Client: The target is the NmrA-like domain-containing protein from Hericium alpestre, possibly just one domain of it: MQNLSIPSTLESHVLPIAFSSTILQGFLDLHDLAAVAASILLSPADHIRARYELVGVNCTYADVAQALTIYSLEHGGEPVECVRVPKEVALKAMEDRGVIRDDFGRRALEVMFDYYDTRGIPGSTNILRWLLGREPTTWEGLIKRELDTASK

The starting minibinder is: MDDFFFFHGPVYIDVDGPDDDDSGLDIVFYIPDFGVFVLRLSRPAGLPDDLDDFLEQLFVDDFDRFNEEVYEPIEHFFRRALELLREEQ

Computed backbone of the complex, before any changes:
């Protein structure tokens, strides 16, 4: 499990990651993926043999922390800071949650963390934009959607 | 508040049918951290009526990796897709 919990992160003011917060990464909002899935289901013939790479935004984890900080300060909270955790601590936590079930799985995630730390995994945003017919959801939009008082 | 809201890294979708058209359509999701999920449309007509119908059509390529922490985001994803489909009707 490599995703943050937005409410928990705002409560703790800490965004813990096992890799650099300044390397570019790709992100995809779950609701945008759901919108694409719905579009395919409504008109399957239009998508036969398609192969799509879906990314909504390329940014750094520092950018994510900044988006959370903006929301937090607007609502009387504190800034959110990325905190680098040792890779071994992150892997142990994933083992304890059952995400890592054998030595192969552990080594695969270890390599992935190193990849995030050196190259990152950004991607193309053009296909998602085309399929949605709108701009993909931003981090600001995702955060507001999940934390607005009406959502609680 | 504990819901899964985003993916880190690209998600890939392949939309593929069997060698003939009488078996329906596969929508294959390659999602980092969760593996490969196949939504197999065994009936080309009509949309799923509810979440249970969605889940009956779902095949998970590595079910032993599928635990409570992984299963909840997938249900959330399909529930949102179903909401959008209902809005179009």
């Amino acid at each position: 499990m490599q995703n943050l919990s937005i409410p928990s992160t705002l409560e703790s003011h800490v965004l813990p990651i096992a890799f650099s917060s300044t390397i570019l990464q790709g992100f995809l909002d779950l609701h945008d993926l759901a919108a694409v899935a719905a579009s395919i289901l409504l008109s399957p013939a239009d998508h036969i043999r398609a192969r799509y790479e879906l990314v909504g935004v390329n940014c750094t984890y520092a950018d994510v922390a900044q988006a959370l900080t903006i929301y937090s300060l607007e609502h009387g909270g504190e800034p959110v800071e990325c905190v680098r955790v040792p890779k071994e601590v992150a892997l142990k936590a994933m083992e304890d949650r059952g995400v890592i079930r054998d030595d192969f799985g552990r080594r695969a995630l270890e390599v992935m963390f190193d990849y995030y730390d050196t190259r990152g995994i950004p991607g193309s945003t053009n296909i998602l934009r085309w399929l949605l017919g709108r701009e993909p959801t931003t981090w600001e939009g995702l955060i507001k959607r999940e934390l607005d008082t009406a959502s609680k | 508040m504990d819901d899964f809201f985003f993916f880190h890294g690209p998600v890939y979708i392949d939309v593929d049918g069997p060698d003939d058209d009488d078996s329906g359509l596969d929508i294959v999701f390659y999602i980092p951290d969760f593996g490969v999920f196949v939504l197999r449309l065994s009936r080309p007509a009509g949309l799923p009526d509810d979440l249970d119908d969605f889940l009956e059509q779902l095949f998970v390529d590595d079910f032993d990796r599928f635990n409570e922490e992984v299963y909840e985001p997938i249900e959330h994803f399909f529930r949102r897709a179903l909401e959008l489909l209902r809005e179009e009707q």

Consultant: All structures here are predicted, and every shift in binding reflects how a model scores that variant's interface.

Client: What does R80->P do in the binder's second helix?

Consultant: That mutant is inferior by the score. R80 rests against the target's H31 and A34, whereas proline makes no lasting contact and the binder shifts. Proline lacks a backbone NH, so it may also disturb the helix.

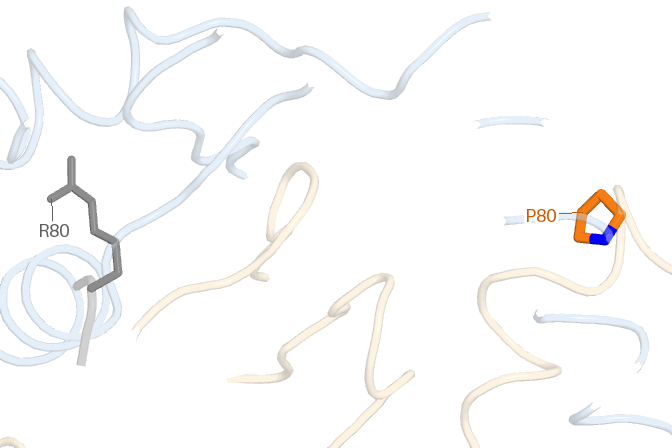
R80->P, with the old binder overlaid on the new pose and no target residue near enough to draw; close-ups show old side chains gray, new ones orange and target residues blue. Only one of the repeated predictions is pictured each time, with dashes for its possible hydrogen bonds; the description keeps to bonds found in a majority of the models.

Client: And D14->H, in the second strand?

Consultant: The score is about level. Histidine still lies against the target's R51 but gives up the salt bridge, suggesting that this charge pair matters little.

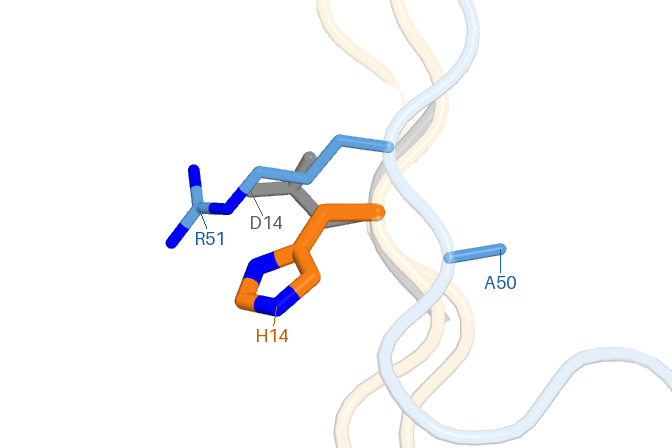
D14->H beside the target's A50 and R51.

Client: How does V15->Q fare?

Consultant: It scores as inferior. Glutamine keeps valine's backbone hydrogen bonds to the target's R49 and A50 and its contact with H47, but loses I40. The binder shifts, and its F5 loses a backbone bond to the target's L30. A compact, nonpolar side chain seems to fit better.

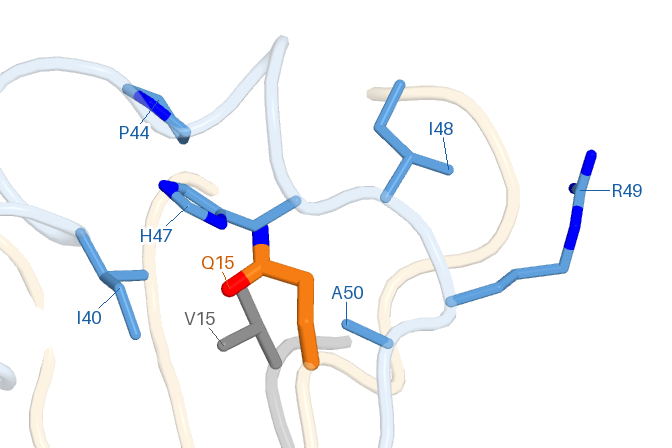
V15->Q with the target's I40, H47, R49 and A50.

Client: What about I27->F, in the third strand?

Consultant: By the score, it is inferior. The ring reaches the target's A37 as well as isoleucine's partners, I40 and L41. However, the binder's I13 loses I40 and its L47 loses L41, so the extra bulk may crowd its neighbors.

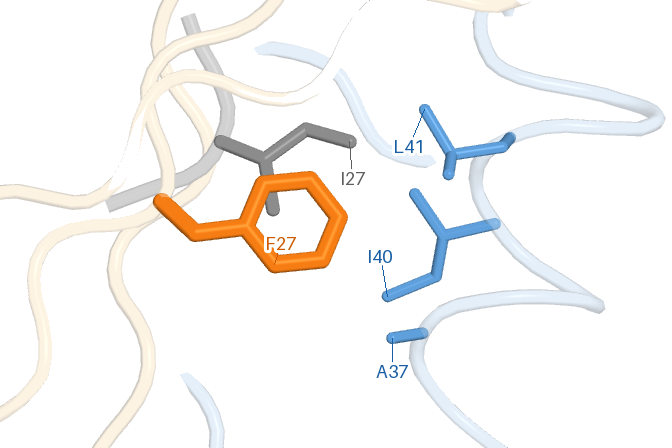
I27->F against the target's A37, I40 and L41.

Client: What happens with F6->L, in the first strand?

Consultant: There is no real difference in score. Leucine keeps the target's F27 and W139 and trades L4 for L28 and L142. This hydrophobic patch apparently does not require a ring.

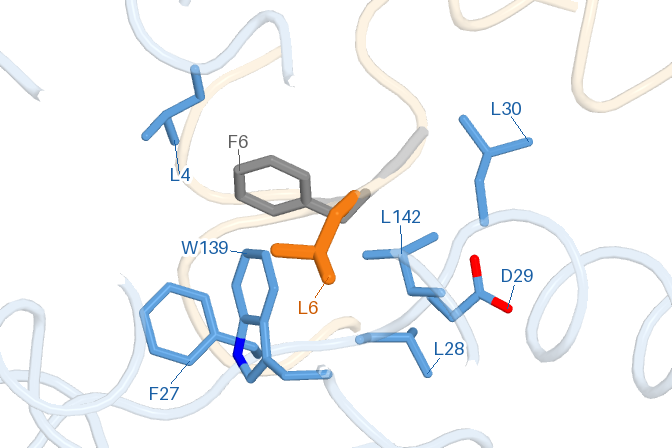
F6->L among the target's L4, F27, L28, W139 and L142.

Client: And F5->L, next door?

Consultant: The two designs score alike. The backbone bond to the target's L30 and the contact with E146 persist. Leucine adds I6, L142 and a backbone bond to Q2, without evident benefit.

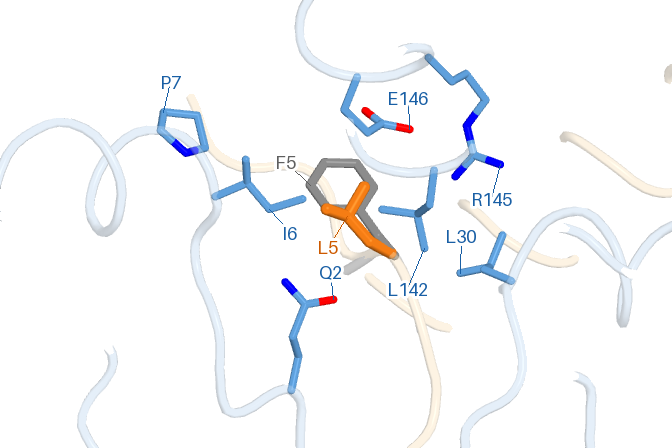
F5->L near the target's Q2, I6, L30, L142 and E146.

Client: How does I27->A compare?

Consultant: It comes out inferior by the score. Alanine no longer holds the target's I40 and L41, although the binder's L25 picks up I40. Together with the phenylalanine mutant, this suggests that the site prefers a medium-sized hydrophobic residue.

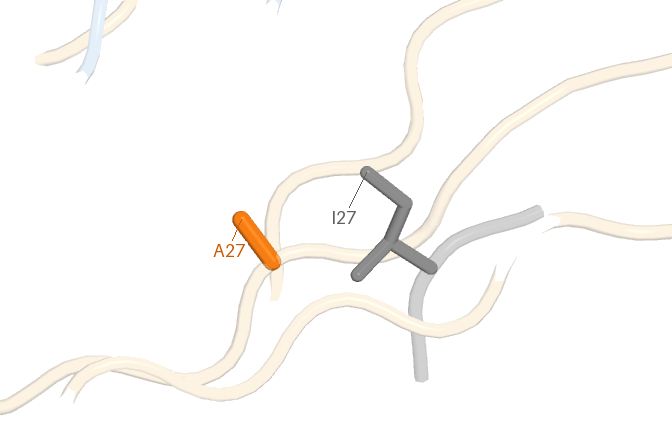
I27->A, with the old binder overlaid on the new pose and no target residue in drawing range.

Client: What does D14->Y give?

Consultant: An essentially unchanged score. Like histidine, tyrosine leans on the target's R51 without a salt bridge, again implying that the negative charge is dispensable.

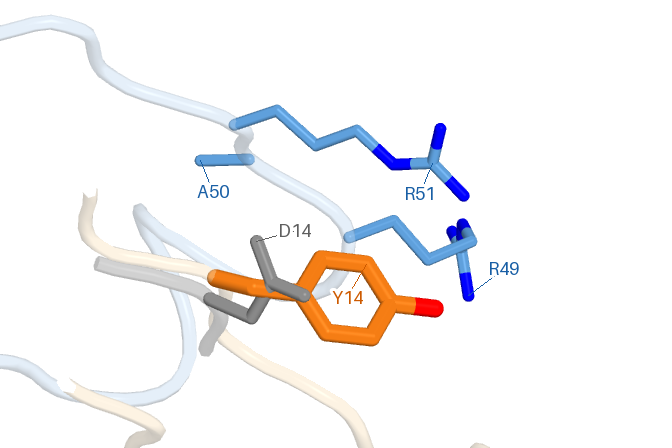
D14->Y beside the target's R49, A50 and R51.

Client: And F54->L, in the first helix?

Consultant: This mutant scores on a par with the best design so far. Leucine retains the target's L41 and adds A38, while the binder's L47 lets go of L41. Either hydrophobic side chain seems adequate.

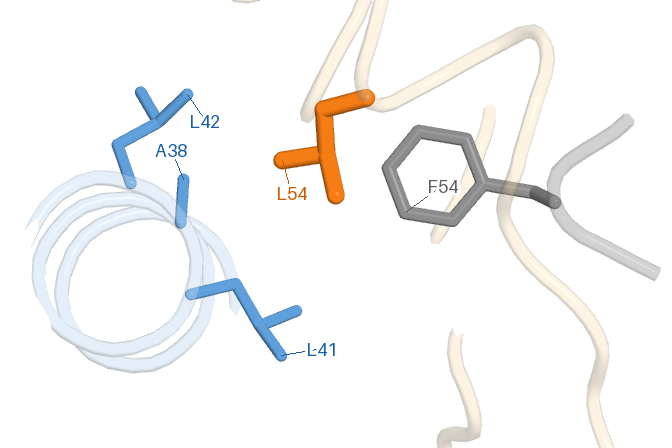
F54->L near the target's A38, L41 and L42, with the old binder overlaid on the new pose.

Client: What about D64->S, in a loop?

Consultant: It is superior by the score and becomes the best design so far. The backbone bond from D64 to the target's R101 disappears, and serine has no stable partner. Elsewhere, the binder's D33 gains a hydrogen bond to the target's Y116, and its L41 reaches the target's P44, while other contacts lapse. These exchanges do not clearly explain the gain.

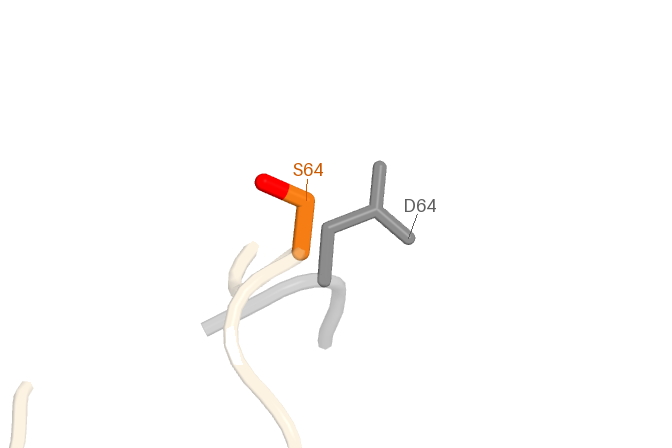
D64->S, with the old binder overlaid on the new pose and no target residue close enough to show.

Client: Keeping S64, what do R65->P, P73->Q and F77->L do together?

Consultant: The score ranks the combination as inferior. Where R65 only grazes the target's R101, proline forms a backbone bond to it and meets G105 and L109. Q73 loses proline's faint contacts. F77 covers the target's L30, L33, A34 and A37, but leucine merely brushes L30. That lost packing is a plausible cause, though this mutant cannot separate the changes.

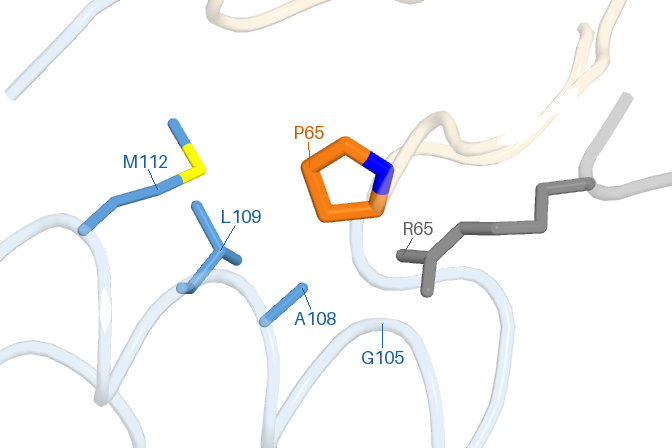
R65->P near the target's G105, L109 and M112, with the old binder overlaid on the new pose.

Client: How about L85->V, late in the second helix?

Consultant: This one scores as superior and is now the best design so far. Valine keeps the target's L41 and L42 and adds A38. The shorter hydrophobic side chain may let the helices nest more snugly.

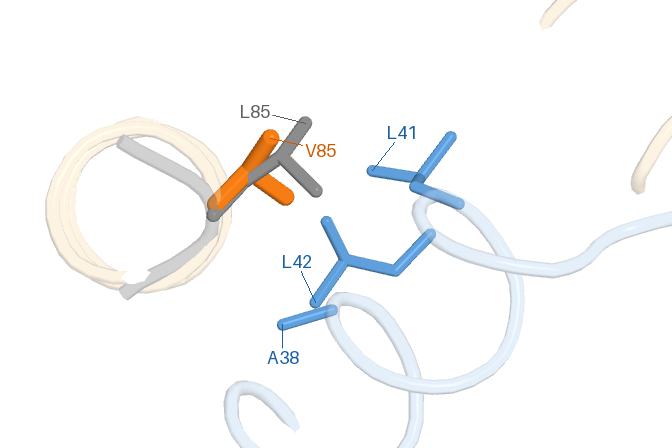
L85->V against the target's A38, L41 and L42.

Client: With S64 and V85 in place, what does P73->Q do alone?

Consultant: It is inferior by the score. Proline hardly reaches the target's L30, while glutamine hydrogen-bonds to N3. The binder's E69 gains a salt bridge to the target's R97, but its V70 loses V99. The contacts offer no clear explanation.

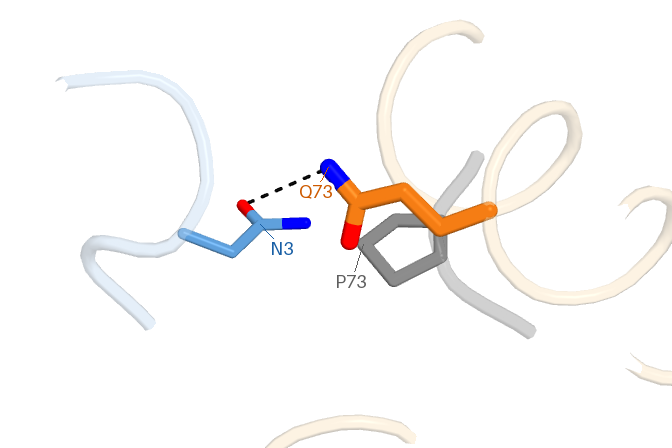
P73->Q beside the target's N3.

Client: And F5->G?

Consultant: The score hardly moves. Glycine preserves the backbone bond to the target's L30 and adds one to R145. Since leucine is tolerated too, this position probably contributes mainly through its backbone.

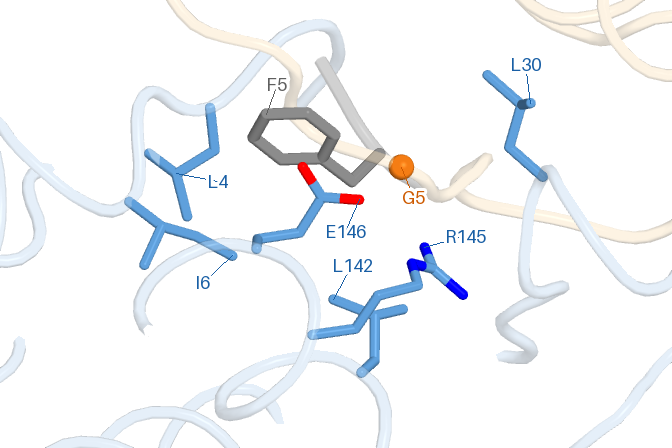
F5->G near the target's L30, R145 and E146.

Client: What comes of D3->N, P10->R and V85->T together?

Consultant: An inferior mutant, by the score. N3 loosens the contact with the target's S5. R10 keeps proline's partners, E53, V55 and I121, and bonds to the backbone of the target's P122. T85 retains L42 but loses A38 and L41. A hydroxyl may suit that nonpolar patch poorly, but no change is isolated.

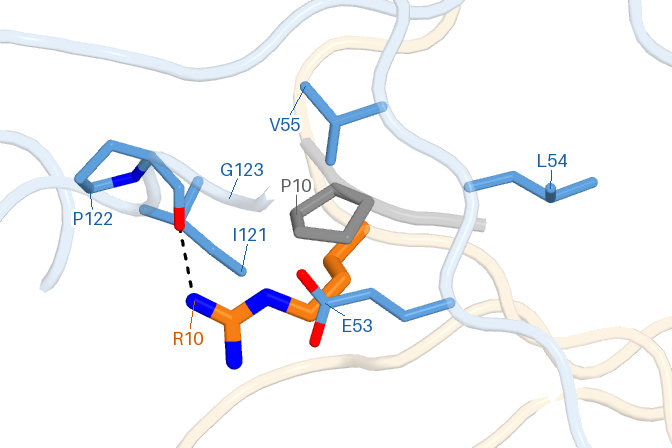
P10->R with the target's E53, V55, I121 and P122.

Client: And D3->A, F4->S and F6->M?

Consultant: Together they leave the score much the same. A3 loses the target's S5. S4 hydrogen-bonds to R145 and E146, where phenylalanine only skims the target's N3 and L4. M6 keeps F27 and W139 and exchanges L4 for L28, D29 and L142. The added contacts bring no net predicted gain.

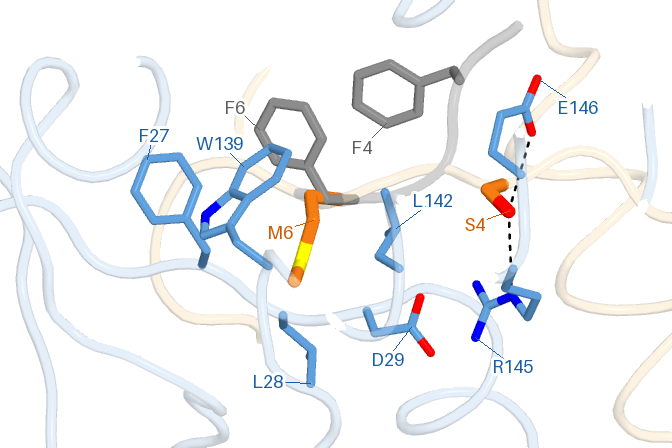
F6->M and F4->S near the target's F27, W139, L142, R145 and E146.

Client: What about M1->S, F6->M and G24->D?

Consultant: By the score this mutant is superior, making it the best design so far. Binder positions 1 and 24 have no persistent target contact before or after. M6 again spreads across the target's F27, L28, D29, W139 and L142, and the binder's D19 gains a salt bridge to R49. Methionine also appears in the previous, level mutant, so it cannot be credited alone.

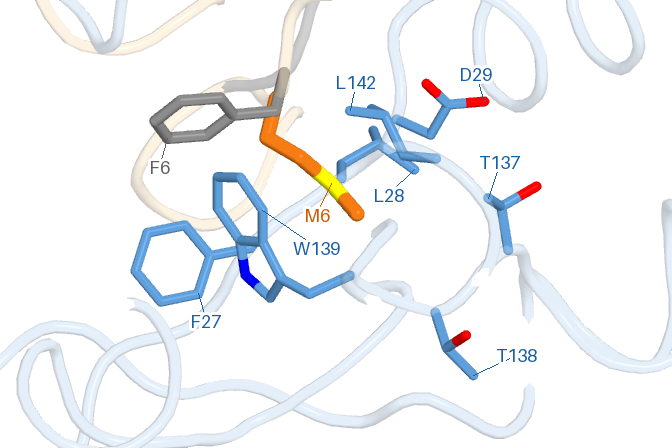
F6->M among the target's F27, L28, D29, W139 and L142.

Client: On that design, how does I13->Y fare?

Consultant: The score puts it as inferior. Tyrosine keeps isoleucine's contacts with the target's I40, Y52 and L54, adds L33 and A37, and hydrogen-bonds to the L33 backbone. Yet the binder's I27 loses the target's L41, and its F29 loses A37. The larger ring may displace neighboring packing.

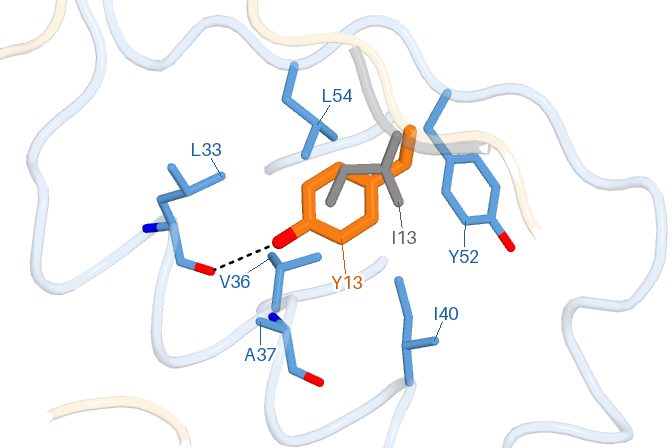
I13->Y among the target's L33, A37, I40, Y52 and L54.

Client: Which design is best overall?

Consultant: The one carrying M1->S, F6->M, G24->D, D64->S and L85->V. It is far superior to the start by the score, with a confidently predicted interface: SDDFFMFHGPVYIDVDGPDDDDSDLDIVFYIPDFGVFVLRLSRPAGLPDDLDDFLEQLFVDDFSRFNEEVYEPIEHFFRRALELVREEQ

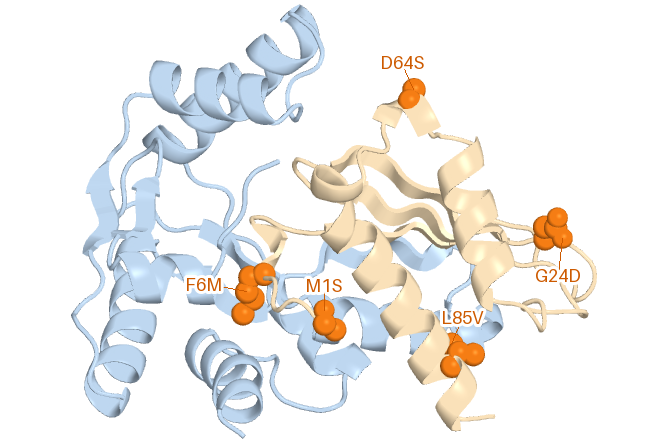
The final complex, with the target pale blue, the binder pale orange and side chains that differ from the start as orange spheres.

Client: So what does this target want from a binder?

Consultant: The predictions favor backbone pairing supported by well-fitted hydrophobic side chains. Binder positions 5, 7 and 9 pair with the target's L30, L28 and G26, while 11, 13 and 15 pair with L54, Y52, A50 and R49. The binder's H8, never varied, sits among the target's F19, Q25, F27, Y61, Y116 and I121.

Around the target's I40 and L41, the favored binder residues are isoleucine at 13 and 27 and valine at 15. Along the target's surface from L30 to L42, the best design uses F77, R80, A81, L84 and V85, with valine preferred to leucine at 85. Serine is favored over aspartate at 64, for unclear reasons. Binder positions 6 and 54 accept alternative hydrophobic residues, and 5 and 14 are more permissive.

The predictions argue against the larger rings tried at 13 and 27, alanine at 27, glutamine at 15 or 73, and proline at 80. Leucine at 77 and threonine at 85 are suspect only as parts of combinations. An extra contact is not enough to raise predicted binding, especially when neighboring packing is lost.